Side-chain replacements in a minibinder against a response regulator receiver

A binder at this site has to cover a mostly helical patch of valine, leucine, alanine and isoleucine while accommodating the glutamates beside it, whose charges are costly to remove from water. The target is a response regulator receiver from Marinilabiliaceae, and the binder is a 65-residue protein that presents two helices to it. Every structure and binding effect described here is computed, not measured.

Target sequence: MQNSSGYILVVDDSQTNNVLLEAVLSEGGYATQIAMSASEAWAMIYKDRPALILLDLLMPKISGFQLLERMKAKEAYAGIPVIIVSALSDPETARVLKDMGADDFYSKPLDIPGLLNRISQLYKAPV

Starting binder sequence: MSAYERERLGFRIRLMQLFVALFRAAETEEDKSDVRTAADQVLDFREGKGIDTTELRKYRPLMPN

This is the structural model for those sequences.
């Protein structure tokens, strides 16, 4: 059943990844919005708080680390679940991101069923 | 087919068309491979949910291996 009271924010500057994630999330019944940069993502979070964030750190110029840190520093946003999706698969990076407050980490190529199962566990529609 | 089902098919087709556009615009073999992989993941996922992908798979040959 689609949850009409919330959305997942996908932060990724890769059009291919954005189309992939939009396709699989819609089949899972999730509304999605796309931000192509951390600054665009921040503007969207401020305007309309997402139920969950998928944050890709692969590219390059705008640090998803800074977005994650900024969100977790603000009480209003610290509770938003964040799943990191990245081509970087090394265990040290995953550990650092979880220490920074990310709720989970998925390397590419994505385990789509696993990702959707984790989203269903973390997804909290705003009141 | 209901109006709801027709609208969903239209949305799914539009996403396949976006994959084809990304494939055609890709400048490197790595980028083309990424698009093919993503399209296959979407098709496999939809089939695993029992969605009829007959019309969607017509777009797959436009992104050859």
């Amino acid at each position: 059943m689609q949850n009409s009271s919330g959305y997942i924010l996908v932060v990724d500057d890769s059009q291919t990844n954005n189309v992939l994630l939009e396709a699989v999330l819609s089949e899972g019944g999730y509304a999605t919005q796309i931000a192509m940069s951390a600054s665009e993502a921040w503007a969207m979070i401020y305007k309309d708080r997402p139920a969950l964030i998928l944050l890709d750190l692969l590219m390059p110029k705008i640090s998803g680390f800074q977005l994650l840190e900024r969100m977790k520093a603000k009480e209003a946003y610290a509770g938003i679940p964040v799943i990191i999706v990245s081509a970087l698969s090394d265990p040290e990076t995953a550990r650092v991101l979880k220490d920074m407050g990310a709720d989970d980490f998925y390397s590419k190529p994505l385990d789509i069923p696993g990702l959707l199962n984790r989203i269903s566990q973390l997804y909290k529609a705003p009141v | 087919m209901s109006a709801y089902e027709r609208e969903r098919l239209g949305f799914r087709i539009r996403l396949m068309q976006l994959f084809v556009a990304l494939f055609r615009a890709a400048e490197t073999e790595e980028d083309k491979s990424d698009v093919r992989t993503a399209a296959d993941q979407v098709l496999d996922f939809r089939e695993g949910k029992g969605i009829d992908t007959t019309e969607l798979r017509k777009y797959r040959p436009l992104m050859p291996n």

All replacements are in the binder. Each mutant is made from, and compared with, the parent sequence, meaning the best design so far.

The first mutant changes arginine 8 to tryptophan, at a first-helix position that forms a salt bridge with target Glu27. Predicted binding is reduced. No reliable pose emerges, but an indole cannot supply the charge pairing, which may explain the loss.

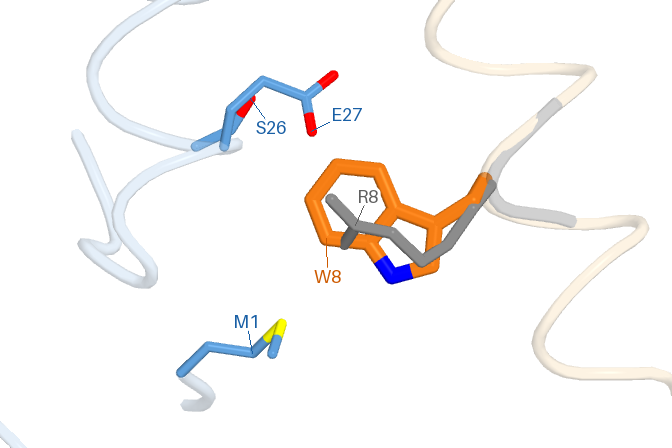
Arginine 8 to tryptophan near target Ser26 and Glu27, with the old side chain gray, the new one orange and target residues blue. Throughout, dashed lines are the polar contacts of just the one model drawn; the description keeps to bonds found in a majority of the models.

Next, arginine 8 to histidine comes with phenylalanine 45 to tyrosine. Arg8 pairs with target Glu27, while Phe45, on the second helix, lies against target Val24, Glu27, Ile112 and Leu116. The result is a predicted loss, with the binder's placement uncertain. Histidine is mostly neutral and tyrosine brings a hydroxyl toward nonpolar residues, so either could be responsible.

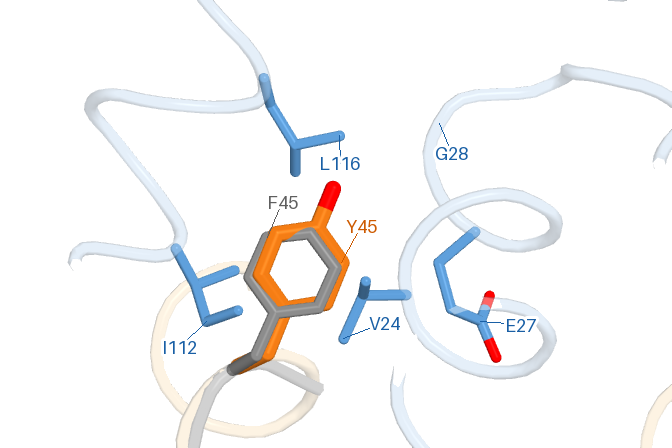
Phenylalanine 45 to tyrosine, overlaid on the parent pose, among target Val24, Glu27, Ile112 and Leu116.

Alanine 38 to isoleucine and valine 42 to glutamate alter two small residues that touch target Leu20, with Val42 also meeting target Ala23. The modelled interface deteriorates and has no dependable geometry. Isoleucine may crowd the helices, and glutamate would put a charge against hydrocarbon.

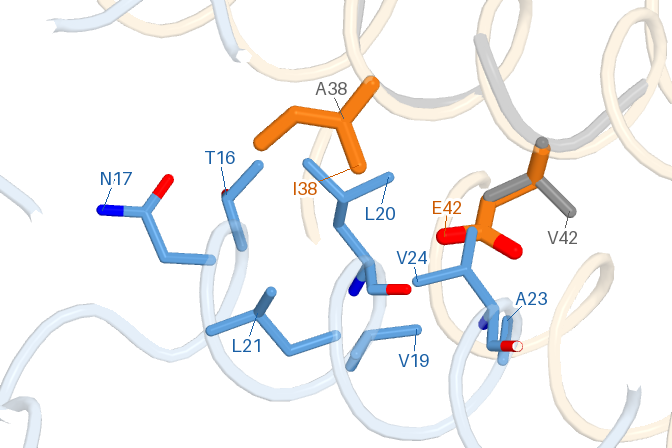
Alanine 38 to isoleucine and valine 42 to glutamate, overlaid on the parent pose, near target Leu20 and Ala23.

Arginine 8 to asparagine and arginine 46 to threonine replace two salt-bridge partners of target Glu27. Predicted binding falls. The complex cannot be placed with confidence, though shorter, neutral side chains would presumably leave that carboxylate less well compensated.

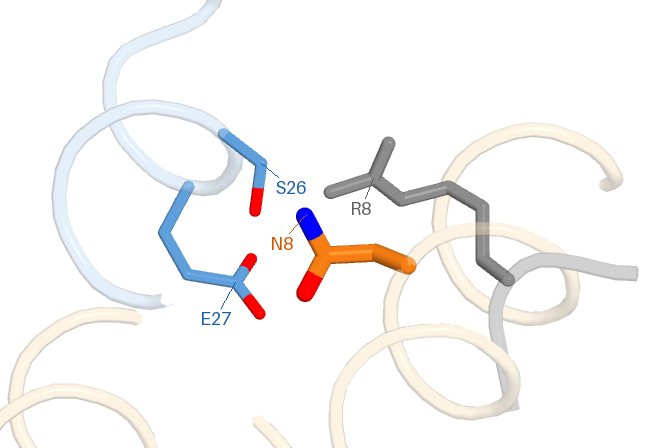
Arginine 8 to asparagine, overlaid on the parent pose, beside target Ser26 and Glu27.

Leucine 18 to arginine changes a first-helix residue resting on target Val19. The predicted gain is large, and this mutant becomes the parent sequence. Arg18 still lies against Val19 and adds a salt bridge to target Glu22. Its methylene groups probably stand in for leucine while its charged tip reaches the acid at the edge of the patch.

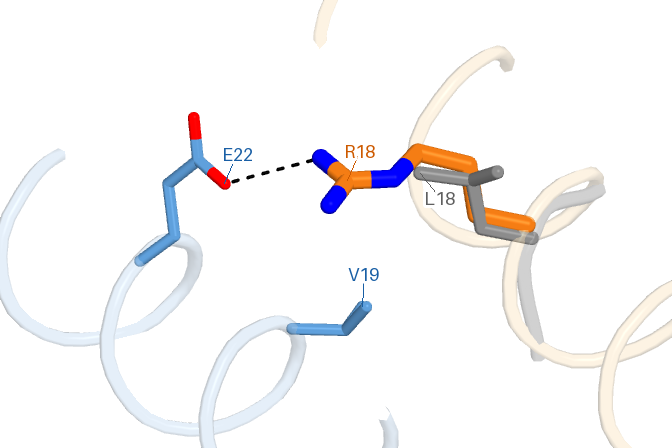
Leucine 18 to arginine beside target Val19 and Glu22.

Arginine 12 to phenylalanine is paired with phenylalanine 19 to arginine. Binder Arg12 bridges to target Glu27, and binder Phe19 covers target Val19 and Leu20. The modelled interface deteriorates sharply, leaving no trustworthy pose. The swap preserves composition but likely mismatches both sites, offering a ring to an acid and a charge to nonpolar side chains.

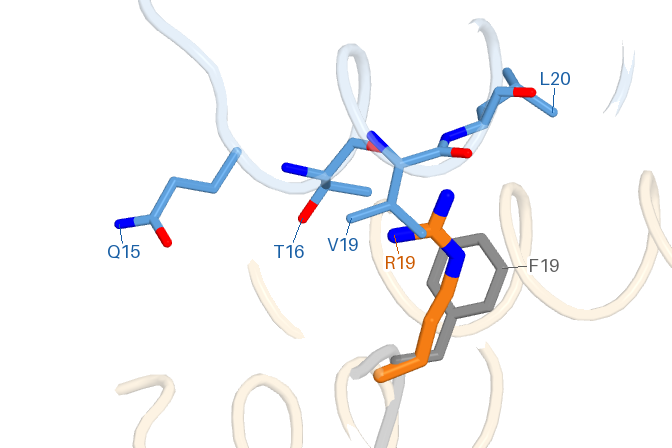
Phenylalanine 19 to arginine, overlaid on the parent pose, near target Val19 and Leu20.

Arginine 18 to lysine alters the contact with target Val19 and Glu22, and the accompanying methionine 63 to proline affects a loop residue with no steady partner on the target. Predicted binding is reduced. Lys18 keeps both the packing and the salt bridge, so the contacts do not explain why, and the proline may contribute.

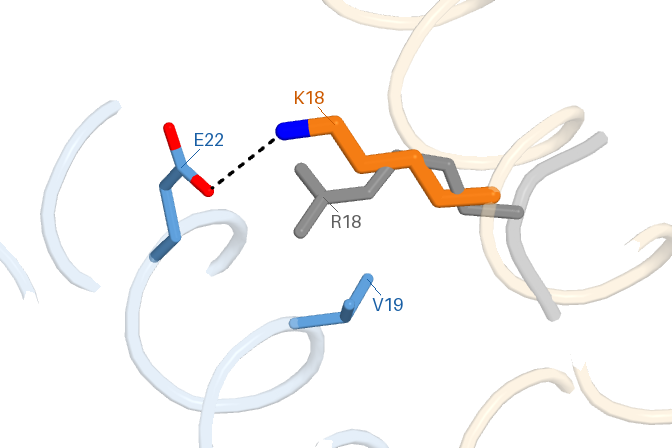
Arginine 18 to lysine beside target Val19 and Glu22.

Another mutant combines phenylalanine 45 to leucine with lysine 49 to asparagine. Both old residues lean on target Glu27, and the ring also reaches target Val24, Ile112 and Leu116. A large predicted loss follows. Leu45 misses target Leu116, Asn49 only grazes Glu27, and binder Phe19 loses target Leu20. Leucine may be too small for this hollow, although its effect is not isolated.

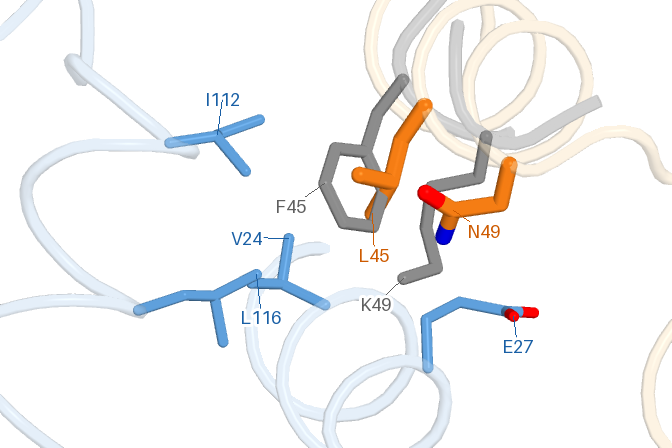
Phenylalanine 45 to leucine and lysine 49 to asparagine, with target Val24, Glu27, Ile112 and Leu116.

Leucine 15 to isoleucine, at a position touching target Ala23 in this parent, is tried with methionine 63 to proline in the noncontacting loop. Predicted binding is essentially unchanged, and the parent sequence stays. Ile15 meets target Val19 as well as Ala23, suggesting that either isomer fits.

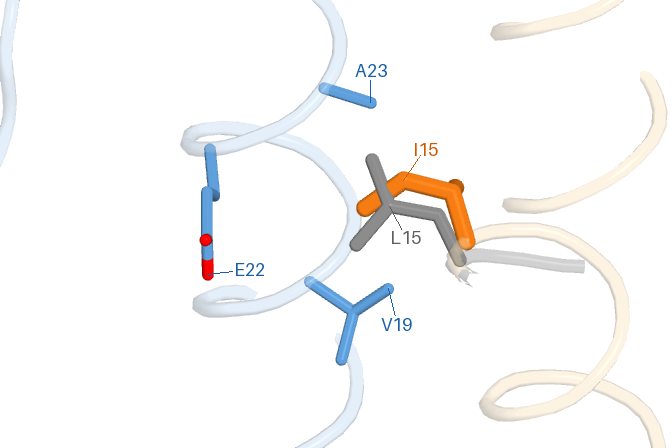
Leucine 15 to isoleucine near target Val19, Glu22 and Ala23.

Phenylalanine 45 to histidine changes the ring lying on target Val24, Glu27, Ile112 and Leu116, while isoleucine 51 to leucine changes a loop residue that just brushes Glu27. The modelled interface deteriorates. Leu51 remains marginal, but His45 loses Val24 and Leu116. Elsewhere in the binder, Arg8 loses its salt bridge, and Val42 gives up target Leu20 as Gln41 gains it. A smaller, more polar ring probably suits this hydrophobic surface poorly.

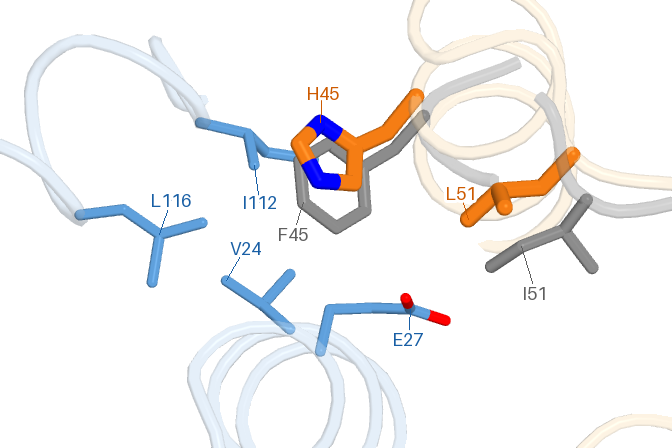
Phenylalanine 45 to histidine and isoleucine 51 to leucine, with target Val24, Glu27, Ile112 and Leu116.

Glutamate 30 to alanine and lysine 49 to leucine come next. Binder Glu30 has no persistent target contact, and Lys49 rests against target Glu27. Predicted binding is improved, and both replacements are carried forward. Leu49 keeps that contact and Ala30 makes none, so the contacts offer no clear cause. Better helix formation, or less negative charge near an acidic site, could play a part.

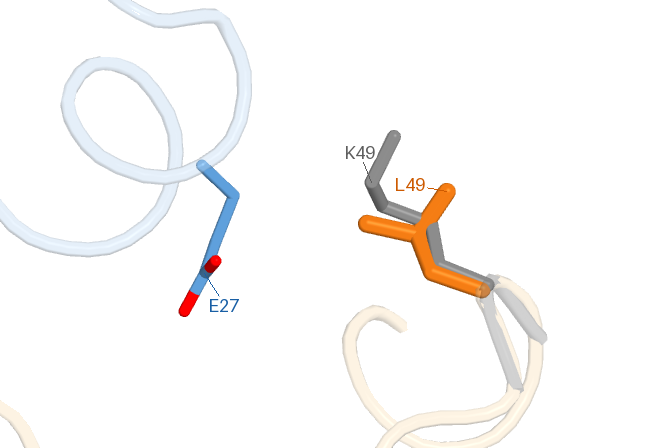
Lysine 49 to leucine beside target Glu27.

Valine 42 to phenylalanine with phenylalanine 45 to methionine moves the aromatic ring one helical turn. Val42 sits on target Leu20 and Ala23, and Phe45 on target Val24, Glu27, Ile112 and Leu116. The predicted loss is large, and no pose is well defined. Plausibly the ring crowds position 42 while flexible methionine fills the space at 45 less well.

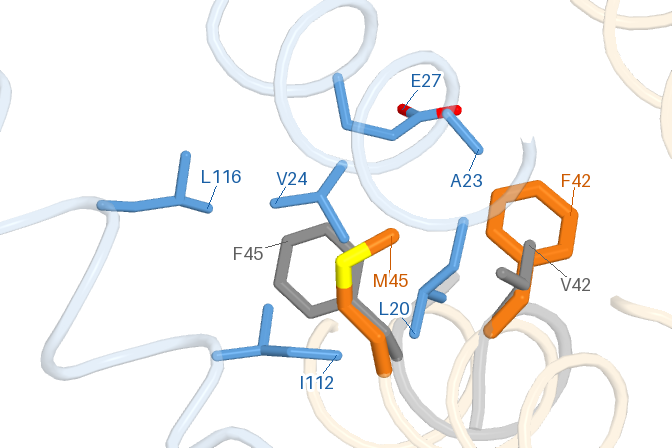
Valine 42 to phenylalanine and phenylalanine 45 to methionine, with target Leu20, Ala23, Val24, Ile112 and Leu116.

Valine 42 to phenylalanine is then combined with arginine 8 to histidine. Val42 touches target Leu20 and Ala23, and in this parent Arg8 hydrogen-bonds to target Ser26 besides pairing with Glu27. Predicted binding is greatly reduced. His8 has no stable contact, and Phe42 lies on target Ala23 and Glu27. Binder Ala38 and Gln41 pick up target Leu20, but binder Leu15, Phe45 and Leu49 lose target Val19, Val24 and Glu27, respectively. This suggests that the bulky ring shifts the helices, although losing the arginine may matter too.

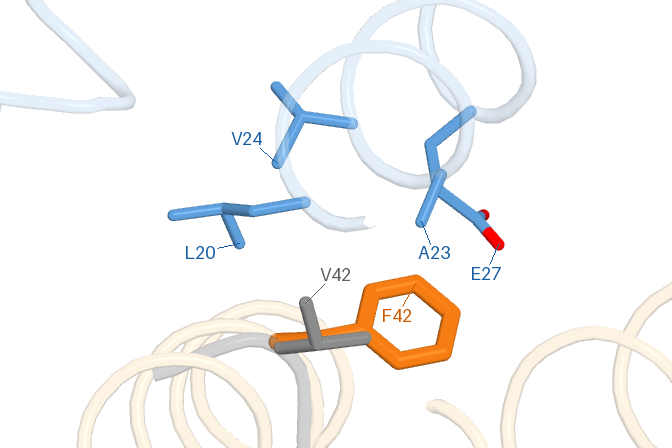
Valine 42 to phenylalanine among target Leu20, Ala23, Val24 and Glu27.

Phenylalanine 19 to arginine and isoleucine 51 to glycine replace the ring over target Val19 and Leu20 and a loop contact with target Glu27. The modelled interface deteriorates severely, with no convincing placement. Both mutants carrying Arg19 fare badly, which suggests that charge is unwelcome there, though neither tests it alone.

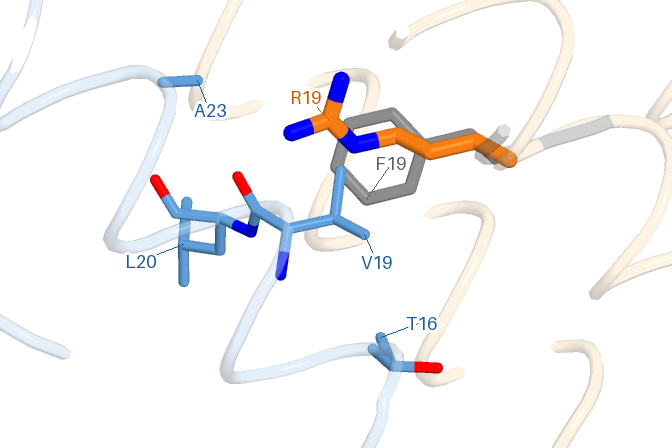
Phenylalanine 19 to arginine, overlaid on the parent pose, near target Thr16, Val19, Leu20 and Ala23.

Leucine 15 to isoleucine now accompanies arginine 46 to tyrosine. Here Leu15 touches target Val19, Glu22 and Ala23, and Arg46 both lies against target Glu27 and pairs with its charge. The modelled interface improves, and both replacements enter the parent sequence. Ile15 keeps Val19 and Ala23, and Tyr46 rests on Glu27 without a salt bridge. Binder Phe11 gains target Ala23, while binder Ala38 and Gln41 gain target Leu20, suggesting a snugger fit. The earlier Ile15 mutant was neutral, which hints at a role for tyrosine, but the backgrounds differ.

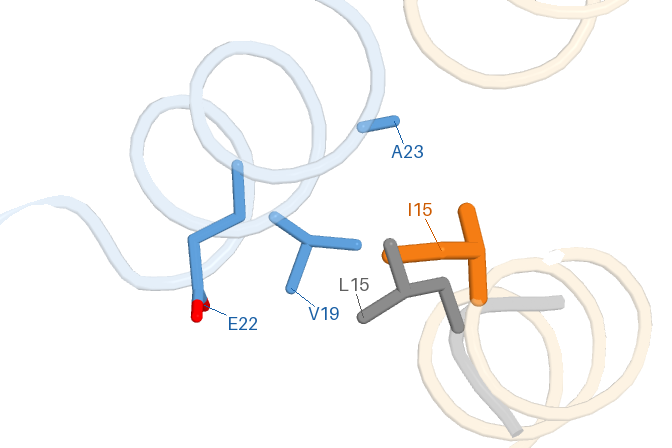
Leucine 15 to isoleucine beside target Val19, Glu22 and Ala23.

Arginine 18 to alanine is combined with leucine 22 to arginine. Arg18 engages target Val19 and Glu22, and binder Leu22 touches target Gln15. Predicted binding holds about level, so the parent sequence is retained. Ala18 keeps Val19 but loses the salt bridge, while Arg22 stays against Gln15 and adds a hydrogen bond to it. One polar interaction may offset the loss of the other.

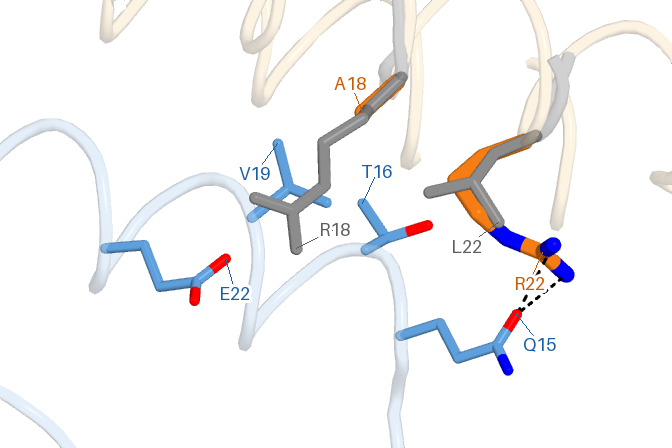
Arginine 18 to alanine and leucine 22 to arginine, with target Gln15, Thr16, Val19 and Glu22.

The best design overall carries Ile15, Arg18, Ala30, Tyr46 and Leu49. It shows a large predicted gain over the start, and its interface is modelled with confidence.

Final binder sequence: MSAYERERLGFRIRIMQRFVALFRAAETEADKSDVRTAADQVLDFYEGLGIDTTELRKYRPLMPN

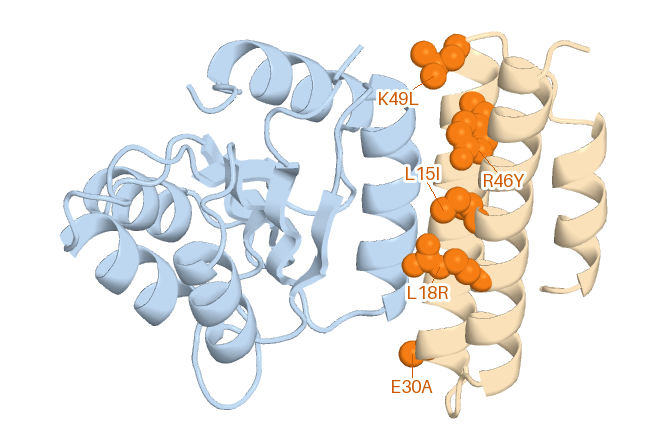
The whole final complex, with the target pale blue, the binder pale orange and the side chains that differ from the start as orange spheres.

The predictions favor a binder with a closely fitted nonpolar centre: isoleucine or leucine at 15, Phe19, and small Ala38 and Val42 over target Val19, Leu20 and Ala23, with binder Phe45 reaching target Val24, Ile112 and Leu116. At the rim they favor long basic side chains, with Arg8 and Arg12 facing target Glu27 and Arg18 facing target Glu22, although Ala18 together with Arg22 does about as well. Positions 46 and 49 can meet Glu27 with uncharged tyrosine and leucine. The predictions argue against removing Arg8, placing charge at 19 or 42, adding bulk at 42, or exchanging Phe45 for something smaller or more polar. Apart from Arg8, those cautions rest on paired replacements, so each position's share is an inference.